Nanobody swaps against a Roadblock/LAMTOR2 domain

The target is a bacterial Roadblock/LAMTOR2 domain-containing protein: MNRLLEKLNEIPGVLGSMVMTDDGIPVASRLSEEIDEECVAAFSSTARLAVNRTAMHCSGEEPEEVILEAEGGNLLLINLDGATLAVMTHAGLELNTGLLEIRSLARRLSGILEIRIS

The starting nanobody, numbered sequentially like the target, is: QVQLVESGGGLAQAGGSLRLSCAASGRTSGILAMAWFRQPPGKEREFVAAGDVSGSTAYYADSVKGRFTISRDNAKNTVYLQMNSLKPEDTAVYYCAAFAAGPGSAGRLRAYWGQGTQVTVSS

A model of the two together, with the target as the first chain:
Amino acid sequence: MNRLLEKLNEIPGVLGSMVMTDDGIPVASRLSEEIDEECVAAFSSTARLAVNRTAMHCSGEEPEEVILEAEGGNLLLINLDGATLAVMTHAGLELNTGLLEIRSLARRLSGILEIRIS
Amino acid sequence: QVQLVESGGGLAQAGGSLRLSCAASGRTSGILAMAWFRQPPGKEREFVAAGDVSGSTAYYADSVKGRFTISRDNAKNTVYLQMNSLKPEDTAVYYCAAFAAGPGSAGRLRAYWGQGTQVTVSS
């Protein structure tokens, strides 16, 4: 798990990564010194609250990806089916290329986490 | 664009109460949730409370649960934080945040911040 988070952080524009439970409890993280783990968890929980309200009105399904855009960067929340991957990125991240690499690594994390969580 | 202005901060005694307000203006129709964060002296910013735009769902940090209440006035696009049973450790700059639907694809949100209001709780 930590090796995959390290590979995520090697992607240009990625500032840090964290895996958390659906309740927002951190499981593993690789965050730079500038990123507070508790702050990431709180932003993730608040963003999921906003998205879940919208999803419940429209389809009732959890979205696969949520992107929270802010002045200082982006927070990407990727569903790992029982857990959530949070990825902090620089505002200048090239989303087309960066997202493909991030999705590839997230798929590998999902396989590992299903074994350990279930 | 969303602009957020906090008010209601100030000095309180331990055990006392304060009510913070956060007024949203601009493109407020896209707001899906609003939240309160705080930054204690010499510490990182931490989560306090969040609520959806309807007021039906709220989430609280464990440290404030049972003492603080988030509420909303839909007519004024204003969220409140009722702070009861205040403790000296509640001393912080309190920030309002709004989470709004971004342009483009579903699943994109934008976060907007206010400038903060100081709350000081003396023993």
């Amino acid at each position: 798990m930590n090796r995959l988070l390290e590979k995520l952080n090697e992607i240009p524009g990625v500032l840090g990564s964290m895996v958390m439970t659906d309740d927002g409890i951190p499981v593993a993280s690789r965050l730079s010194e500038e990123i507070d783990e508790e702050c990431v968890a709180a932003f993730s929980s608040t963003a999921r609250l906003a998205v879940n309200r919208t999803a419940m009105h429209c389809s009732g399904e959890e979205p696969e990806e949520v992107i929270l855009e802010a002045e200082g960067g982006n927070l990407l929340l990727i569903n790992l089916d029982g857990a959530t991957l949070a990825v902090m990125t620089h505002a200048g991240l090239e989303l087309n290329t960066g997202l493909l690499e991030i999705r590839s690594l997230a798929r590998r994390l999902s396989g590992i986490l299903e074994i350990r969580i279930s | 664009q969303v602009q957020l202005v906090e008010s209601g901060g100030g000095l309180a005694q331990a055990g006392g109460s304060l009510r913070l307000s956060c007024a949203a203006s601009g493109r407020t129709s896209g707001i899906l949730a609003m939240a309160w964060f705080r930054q204690p002296p010499g510490k990182e910013r931490e989560f306090v409370a969040a609520g959806d735009v309807s007021g039906s769902t709220a989430y609280y940090a464990d440290s404030v649960k049972g003492r603080f209440t988030i509420s909303r006035d839909n007519a004024k696009n204003t969220v409140y934080l009722q702070m009861n049973s205040l403790k000296p450790e509640d001393t912080a700059v309190y920030y309002c945040a709004a989470f709004a639907a971004g342009p483009g694809s579903a699943g994109r949100l934008r976060a907007y911040w206010g400038q903060g209001t100081q709350v000081t709780v003396s023993s």

Every structure and outcome here is a computed prediction, with no lab measurement behind it.

Round 1. Rate S54G+G55L+Y59H+F99I in the binder: is it predicted to help, hurt or be neutral?

Result: It helps, and becomes the current lead. The starting design has no reliable placement on the target, but this variant does. In CDR3, I99 nestles among target T46, A47, A50 and L68, a largely nonpolar patch suited to a branched hydrocarbon. In CDR2, H59 rests on target L49, G54 grazes target R53, and L55 makes no consistent contact. I99 is a plausible contributor, though no swap is tested alone.

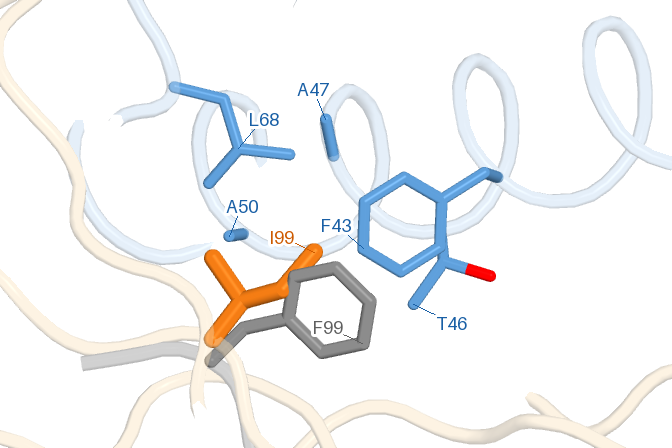
F99I beside target F43, T46, A47, A50 and L68, with the old side chain gray, the new one orange and target residues blue. Each close-up shows one of several predicted models, with close polar atoms joined by dashes; the text follows the consensus of the predictions, so the two can differ.

Round 2. Can R108V+L109W+R110Y out-bind the current lead in the prediction?

Result: No, it falls far short, and its placement becomes uncertain. In the lead, both arginines form salt bridges with target E69. L109 lies against target V66 and L68, and its backbone hydrogen-bonds to target I67 and E69, like a strand joining a sheet. Removing the charges and adding a bulky ring probably undermines this pairing.

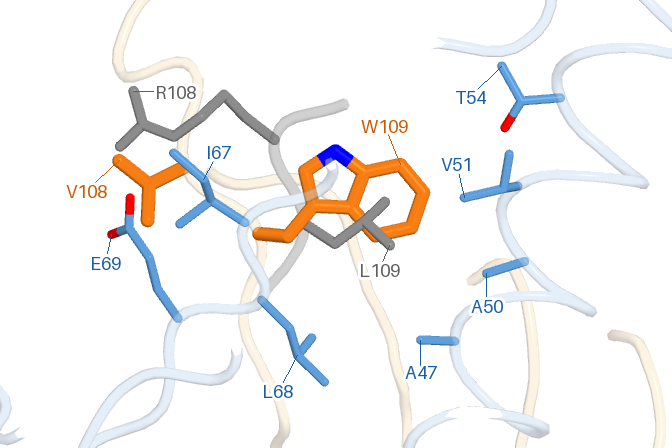
L109W and R108V, overlaid on the earlier design's pose, near target I67, L68 and E69.

Round 3. Is a gain, a loss or no change expected from L32F+G51Q+L109F?

Result: A large loss, with no dependable pose. In the lead, L32 in CDR1 touches target A50, G51 in CDR2 skims target L49, and L109 meets the target strand. Each replacement is larger, so crowding is a reasonable guess.

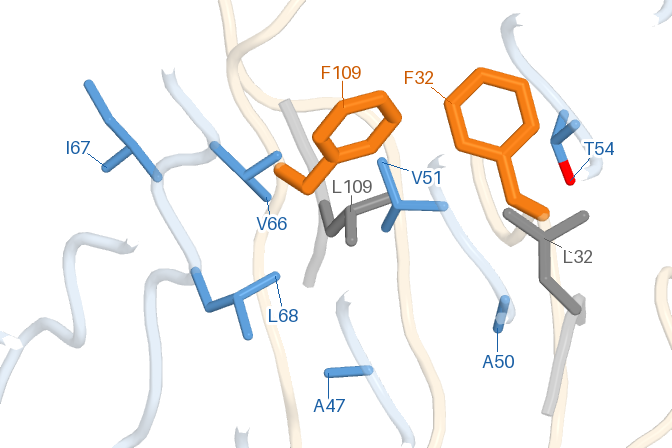
L109F and L32F near target A50, V66 and L68.

Round 4. Does D52L+R108M+L109I help, hurt or leave predicted binding unchanged?

Result: It hurts badly, and the docking becomes unreliable. The swaps remove the salt bridges from D52 to target R53 and from R108 to target E69. Nonpolar replacements cannot pair with those charges, and isoleucine, which branches nearer the backbone, may fit differently from L109.

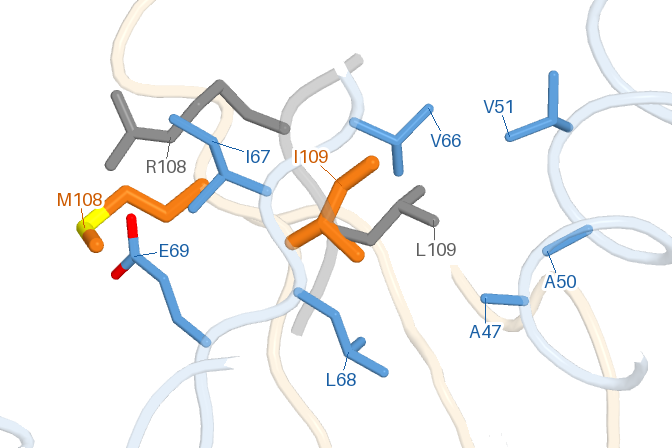
L109I and R108M, superimposed on the earlier design's pose, near target V66, I67, L68 and E69.

Round 5. Is I99R+L109T+A111R predicted to bind better than the current lead?

Result: No, it does far worse and finds no clear position. I99, L109 and A111 all touch target L68 in the lead, and the backbone of A111 hydrogen-bonds to target E69. Two charges and a small polar side chain are likely poor partners for this greasy surface.

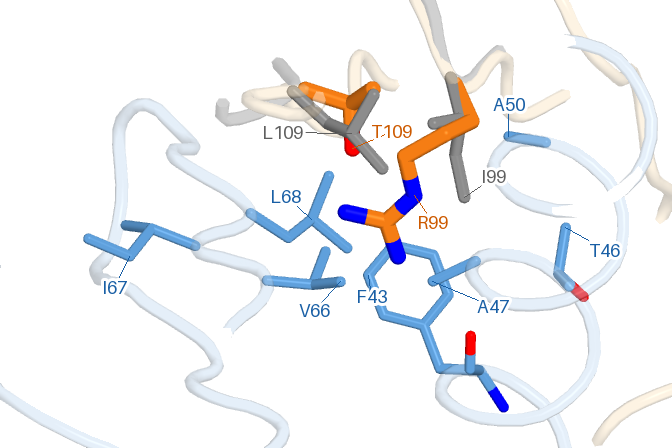
I99R and L109T, laid over the earlier design's pose, near target A47, A50, V66 and L68.

Round 6. Predicted gain, loss or no change from G51P+D52T+H59K?

Result: A loss, with the pose in doubt. Threonine cannot keep the salt bridge from D52 to target R53, and lysine replaces the histidine ring that rests on target L49. Proline at 51 may also strain the CDR2 backbone.

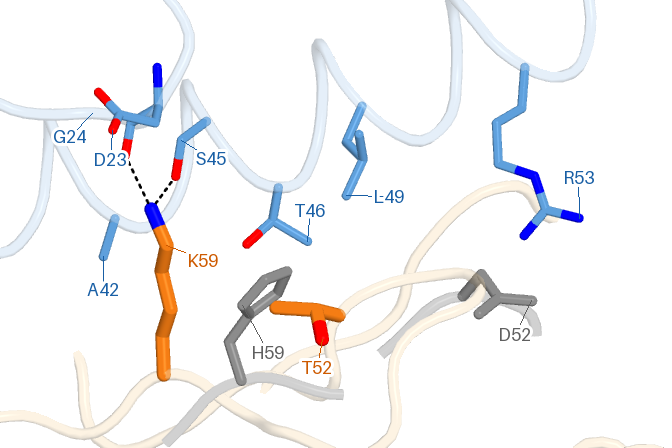
H59K and D52T near target S45, L49 and R53.

Round 7. Rate the predicted effect of T57A+G107E+A111R: helpful, harmful or neutral?

Result: Very harmful, leaving no trustworthy pose. In the lead, T57 touches target L49, the backbone of G107 hydrogen-bonds to target I67, and A111 meets target L68. Long charged side chains at both ends of the paired CDR3 stretch may be hard to accommodate.

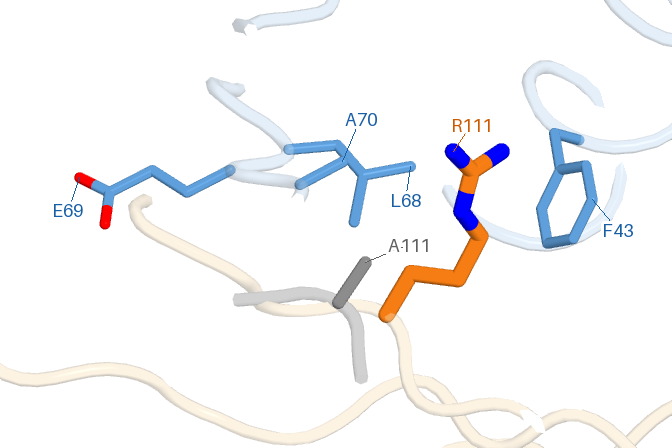
A111R near target F43, L68, E69 and A70.

Round 8. Can L32S+L109I+A111Q beat the current lead on predicted binding?

Result: No, it trails by a wide margin and cannot be placed with confidence. Serine and glutamine put polar groups where L32 and A111 meet target A50 and L68, which probably weakens nonpolar contact. L109I again appears with other swaps, so its own cost is unknown.

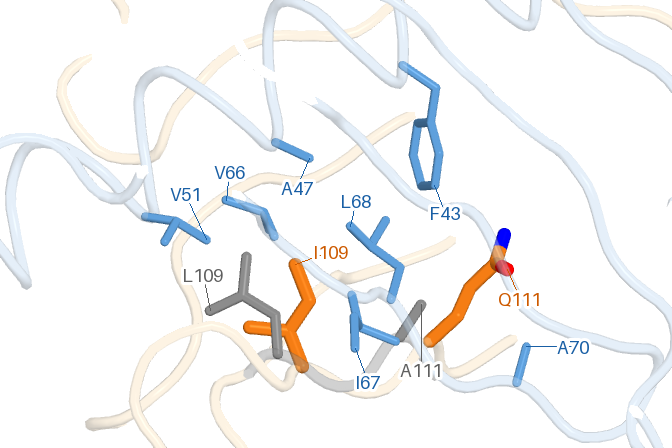
L109I and A111Q near target V66, I67, L68 and A70.

Round 9. Does the prediction show a gain, a loss or no change for L32W+D52W+V53E?

Result: A large loss, and the pose is unresolved. In the lead, L32 touches target A50, while D52 and V53 both engage target R53. The new glutamate could in principle pair with that arginine, but two tryptophans may be too bulky against the helix.

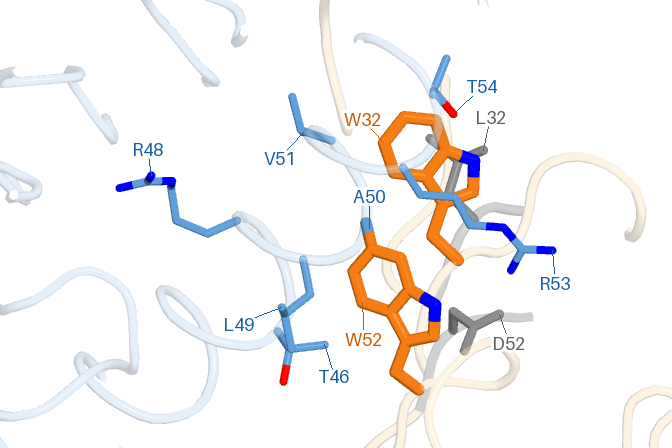
L32W and D52W near target L49, A50, R53 and T54.

Round 10. Should V53W+A106S+A111L help, hurt or be neutral for modelled binding?

Result: It hurts, and no firm pose emerges. In the lead, V53 leans on target R53, A111 touches target L68, and A106 has no regular partner. Added bulk could interfere, but the contacts do not reveal which swap is responsible.

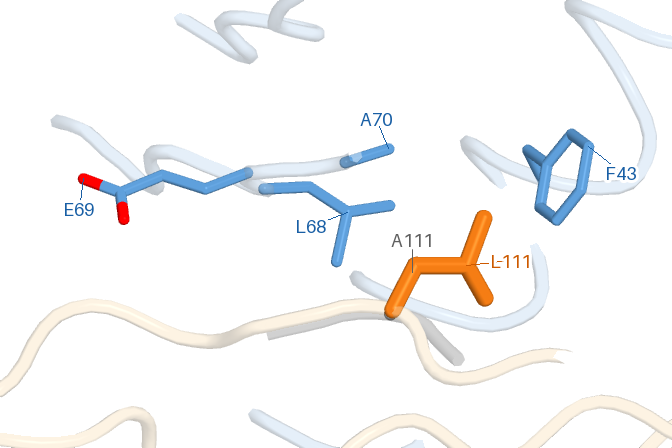
A111L beside target F43, L68, E69 and A70.

Round 11. Is I99A+R108N+L109R expected to out-bind the current lead?

Result: No, it falls far behind, without a credible pose. Alanine gives up most of the bulk that I99 sets against the target helix and L68, and asparagine lacks the charge that R108 offers target E69. Arginine at 109 brings a charge toward nonpolar target V66 and L68. Any of these could matter.

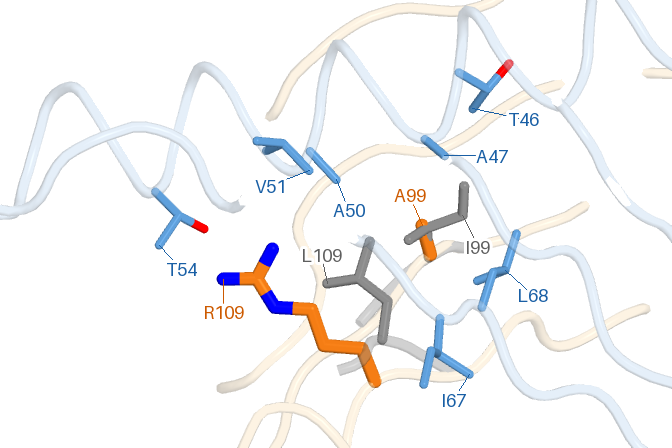
L109R and I99A, overlaid on the earlier design's pose, near target A47, A50, V51 and L68.

Round 12. Gain, loss or no change in predicted binding from A50I+A106I+A111L?

Result: A large gain, and this becomes the current lead. Binder A50 only brushed target T46 and L49, whereas I50 sits firmly against target A42, F43 and T46. I106 reaches target T54, where alanine had no steady partner. L111 keeps the backbone bond to target E69 and touches target A70 in place of L68.

The pose also shifts. Binder A35 and F47 gain contact with target F43, and F47 with target C39, while binder A33, V53 and H59 leave target A50, R53 and L49 respectively. Better nonpolar coverage probably explains the gain. A111L was also in round 10's losing variant, so the accompanying swaps matter.

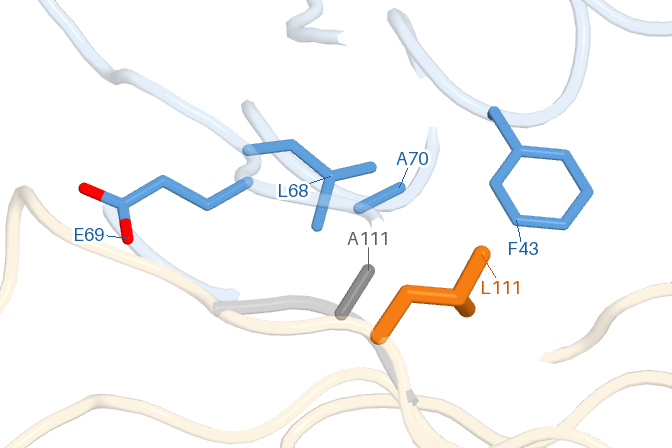
A111L with target F43, L68, E69 and A70 around it.

Round 13. Rate A33D+D52R+L111F for predicted binding: helps, hurts or neutral?

Result: It hurts greatly, and the placement is no longer reliable. Arginine at 52 replaces a salt bridge to target R53 with likely repulsion. Aspartate adds a charge where A33 grazes target T46, and phenylalanine may crowd the spot where L111 meets target A70.

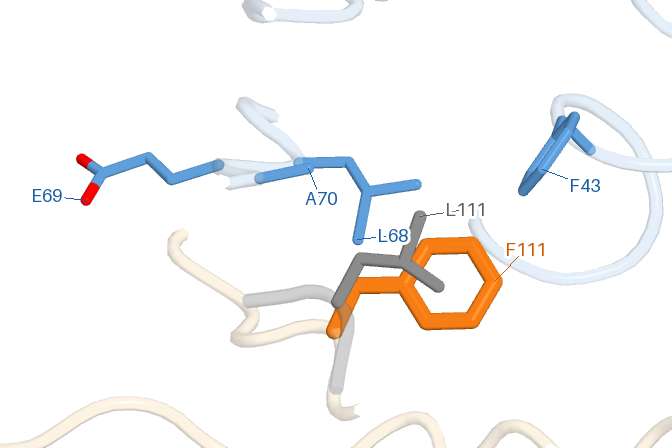
L111F near target F43, L68, E69 and A70.

Round 14. Can I50A+S56G+H59Y out-bind the current lead, as modelled?

Result: No, it falls far short, although it still docks. Position 50 goes from covering target A42, F43 and T46 to just skimming T46. G56 loses the hydrogen bond from S56 to target R53. H59 had touched target A42 and hydrogen-bonded to target S45, while tyrosine only grazes target L49.

Binder F47 also loses target F43. New contacts from I99 to target A47, and from L111 to target F43 and L68, apparently do not compensate. This supports a role for I50 and H59 without isolating either.

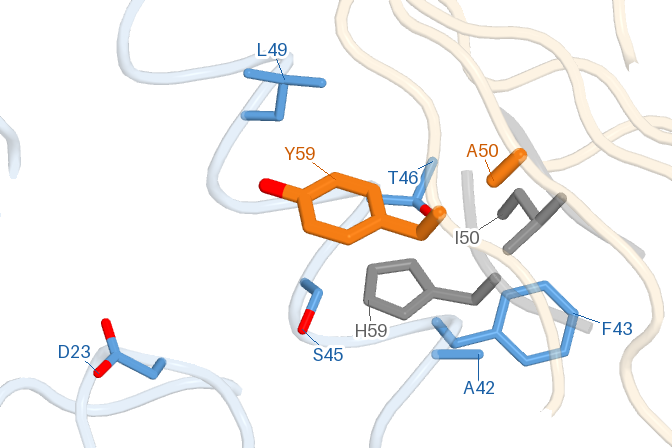
H59Y and I50A near target A42, F43, S45, T46 and L49.

Round 15. What is predicted for D52E+G102Y+G107T: gain, loss or no change?

Result: A gain, making this the current lead. The longer E52 keeps the salt bridge to target R53 and adds contact with target L49 and A50. Y102 lies against target E69 and hydrogen-bonds to it, where glycine had no lasting contact. T107 keeps the backbone bond to target I67 and adds contact with target P63 and V66.

Binder R108 also settles against target E69, while S56 loses its bond to target R53. The likely advantage is that all three swaps add contact while the salt bridge and strand pairing survive.

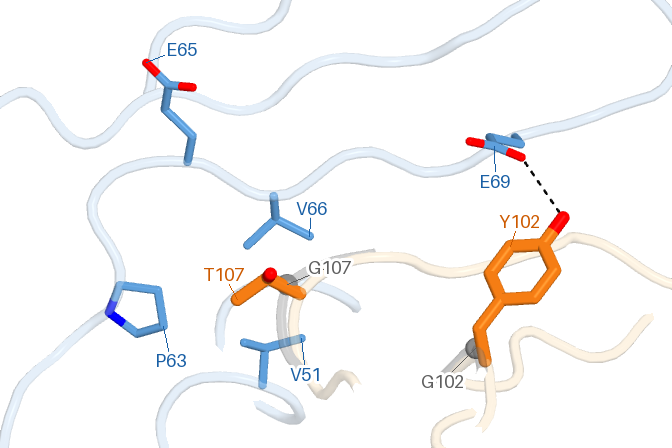
G107T and G102Y near target P63, V66 and E69.

Round 16. Is L32V+I99L+Y102L predicted to help, hurt or be neutral?

Result: It is about neutral, so the current lead stays. V32 still touches target A50. L99 keeps target L68 but loses the contact I99 had with target F43, and L102 hardly reaches target E69, giving up the hydrogen bond. Binder T107 loses contact with target V66, and R108 lies less closely against target I67 and E69. The contacts do not explain why these losses cost so little.

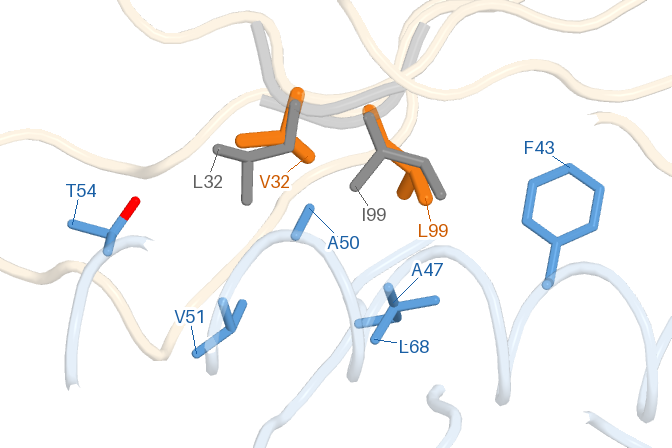
I99L and L32V near target F43, A50 and L68.

The best design overall comes from round 15 and carries A50I+D52E+S54G+G55L+Y59H+F99I+G102Y+A106I+G107T+A111L. It has a confidently modelled interface and is predicted to bind far better than the start.

Its sequence is: QVQLVESGGGLAQAGGSLRLSCAASGRTSGILAMAWFRQPPGKEREFVAIGEVGLSTAHYADSVKGRFTISRDNAKNTVYLQMNSLKPEDTAVYYCAAIAAYPGSITRLRLYWGQGTQVTVSS

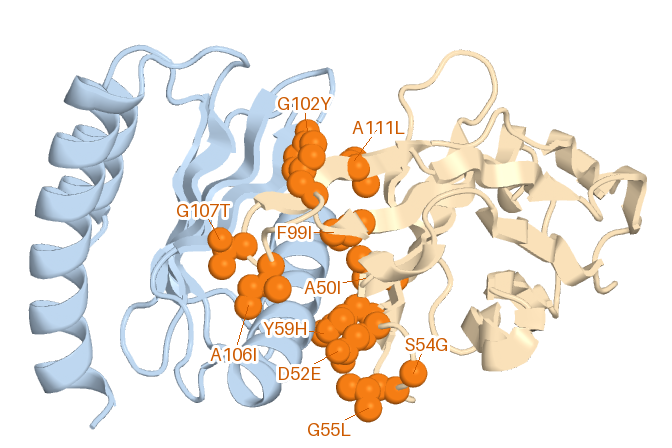
The final complex, with the target pale blue, the binder pale orange and side chains that differ from the start as orange spheres.

The predictions favor a binder that covers the target's helical face with nonpolar side chains and pairs CDR3 with the neighboring strand. Binder A35, F37, F47, I50 and I99 surround target F43, while L32 meets target A50 and I106 meets target T54 and A55. Medium aliphatic side chains suit 32, 50, 99 and 106, with valine at 32 and leucine at 99 tolerated. Along the strand, binder 107, 109 and 111 supply backbone bonds to target I67 and E69. Threonine at 107 and leucine at 109 and 111 are favored, and every variant replacing L109 does far worse, though always with other swaps.

The favored polar partners are an acid at binder 52 for target R53, arginine at 108 for target E69, and histidine at 59 for target S45. Y102 appears optional. As inferences from grouped swaps, the predictions argue against removing the salt bridges, placing charges at 99, 107, 109 or 111, shrinking 50 or 99 to alanine, and putting large aromatic rings at 32, 52, 53, 109 or 111.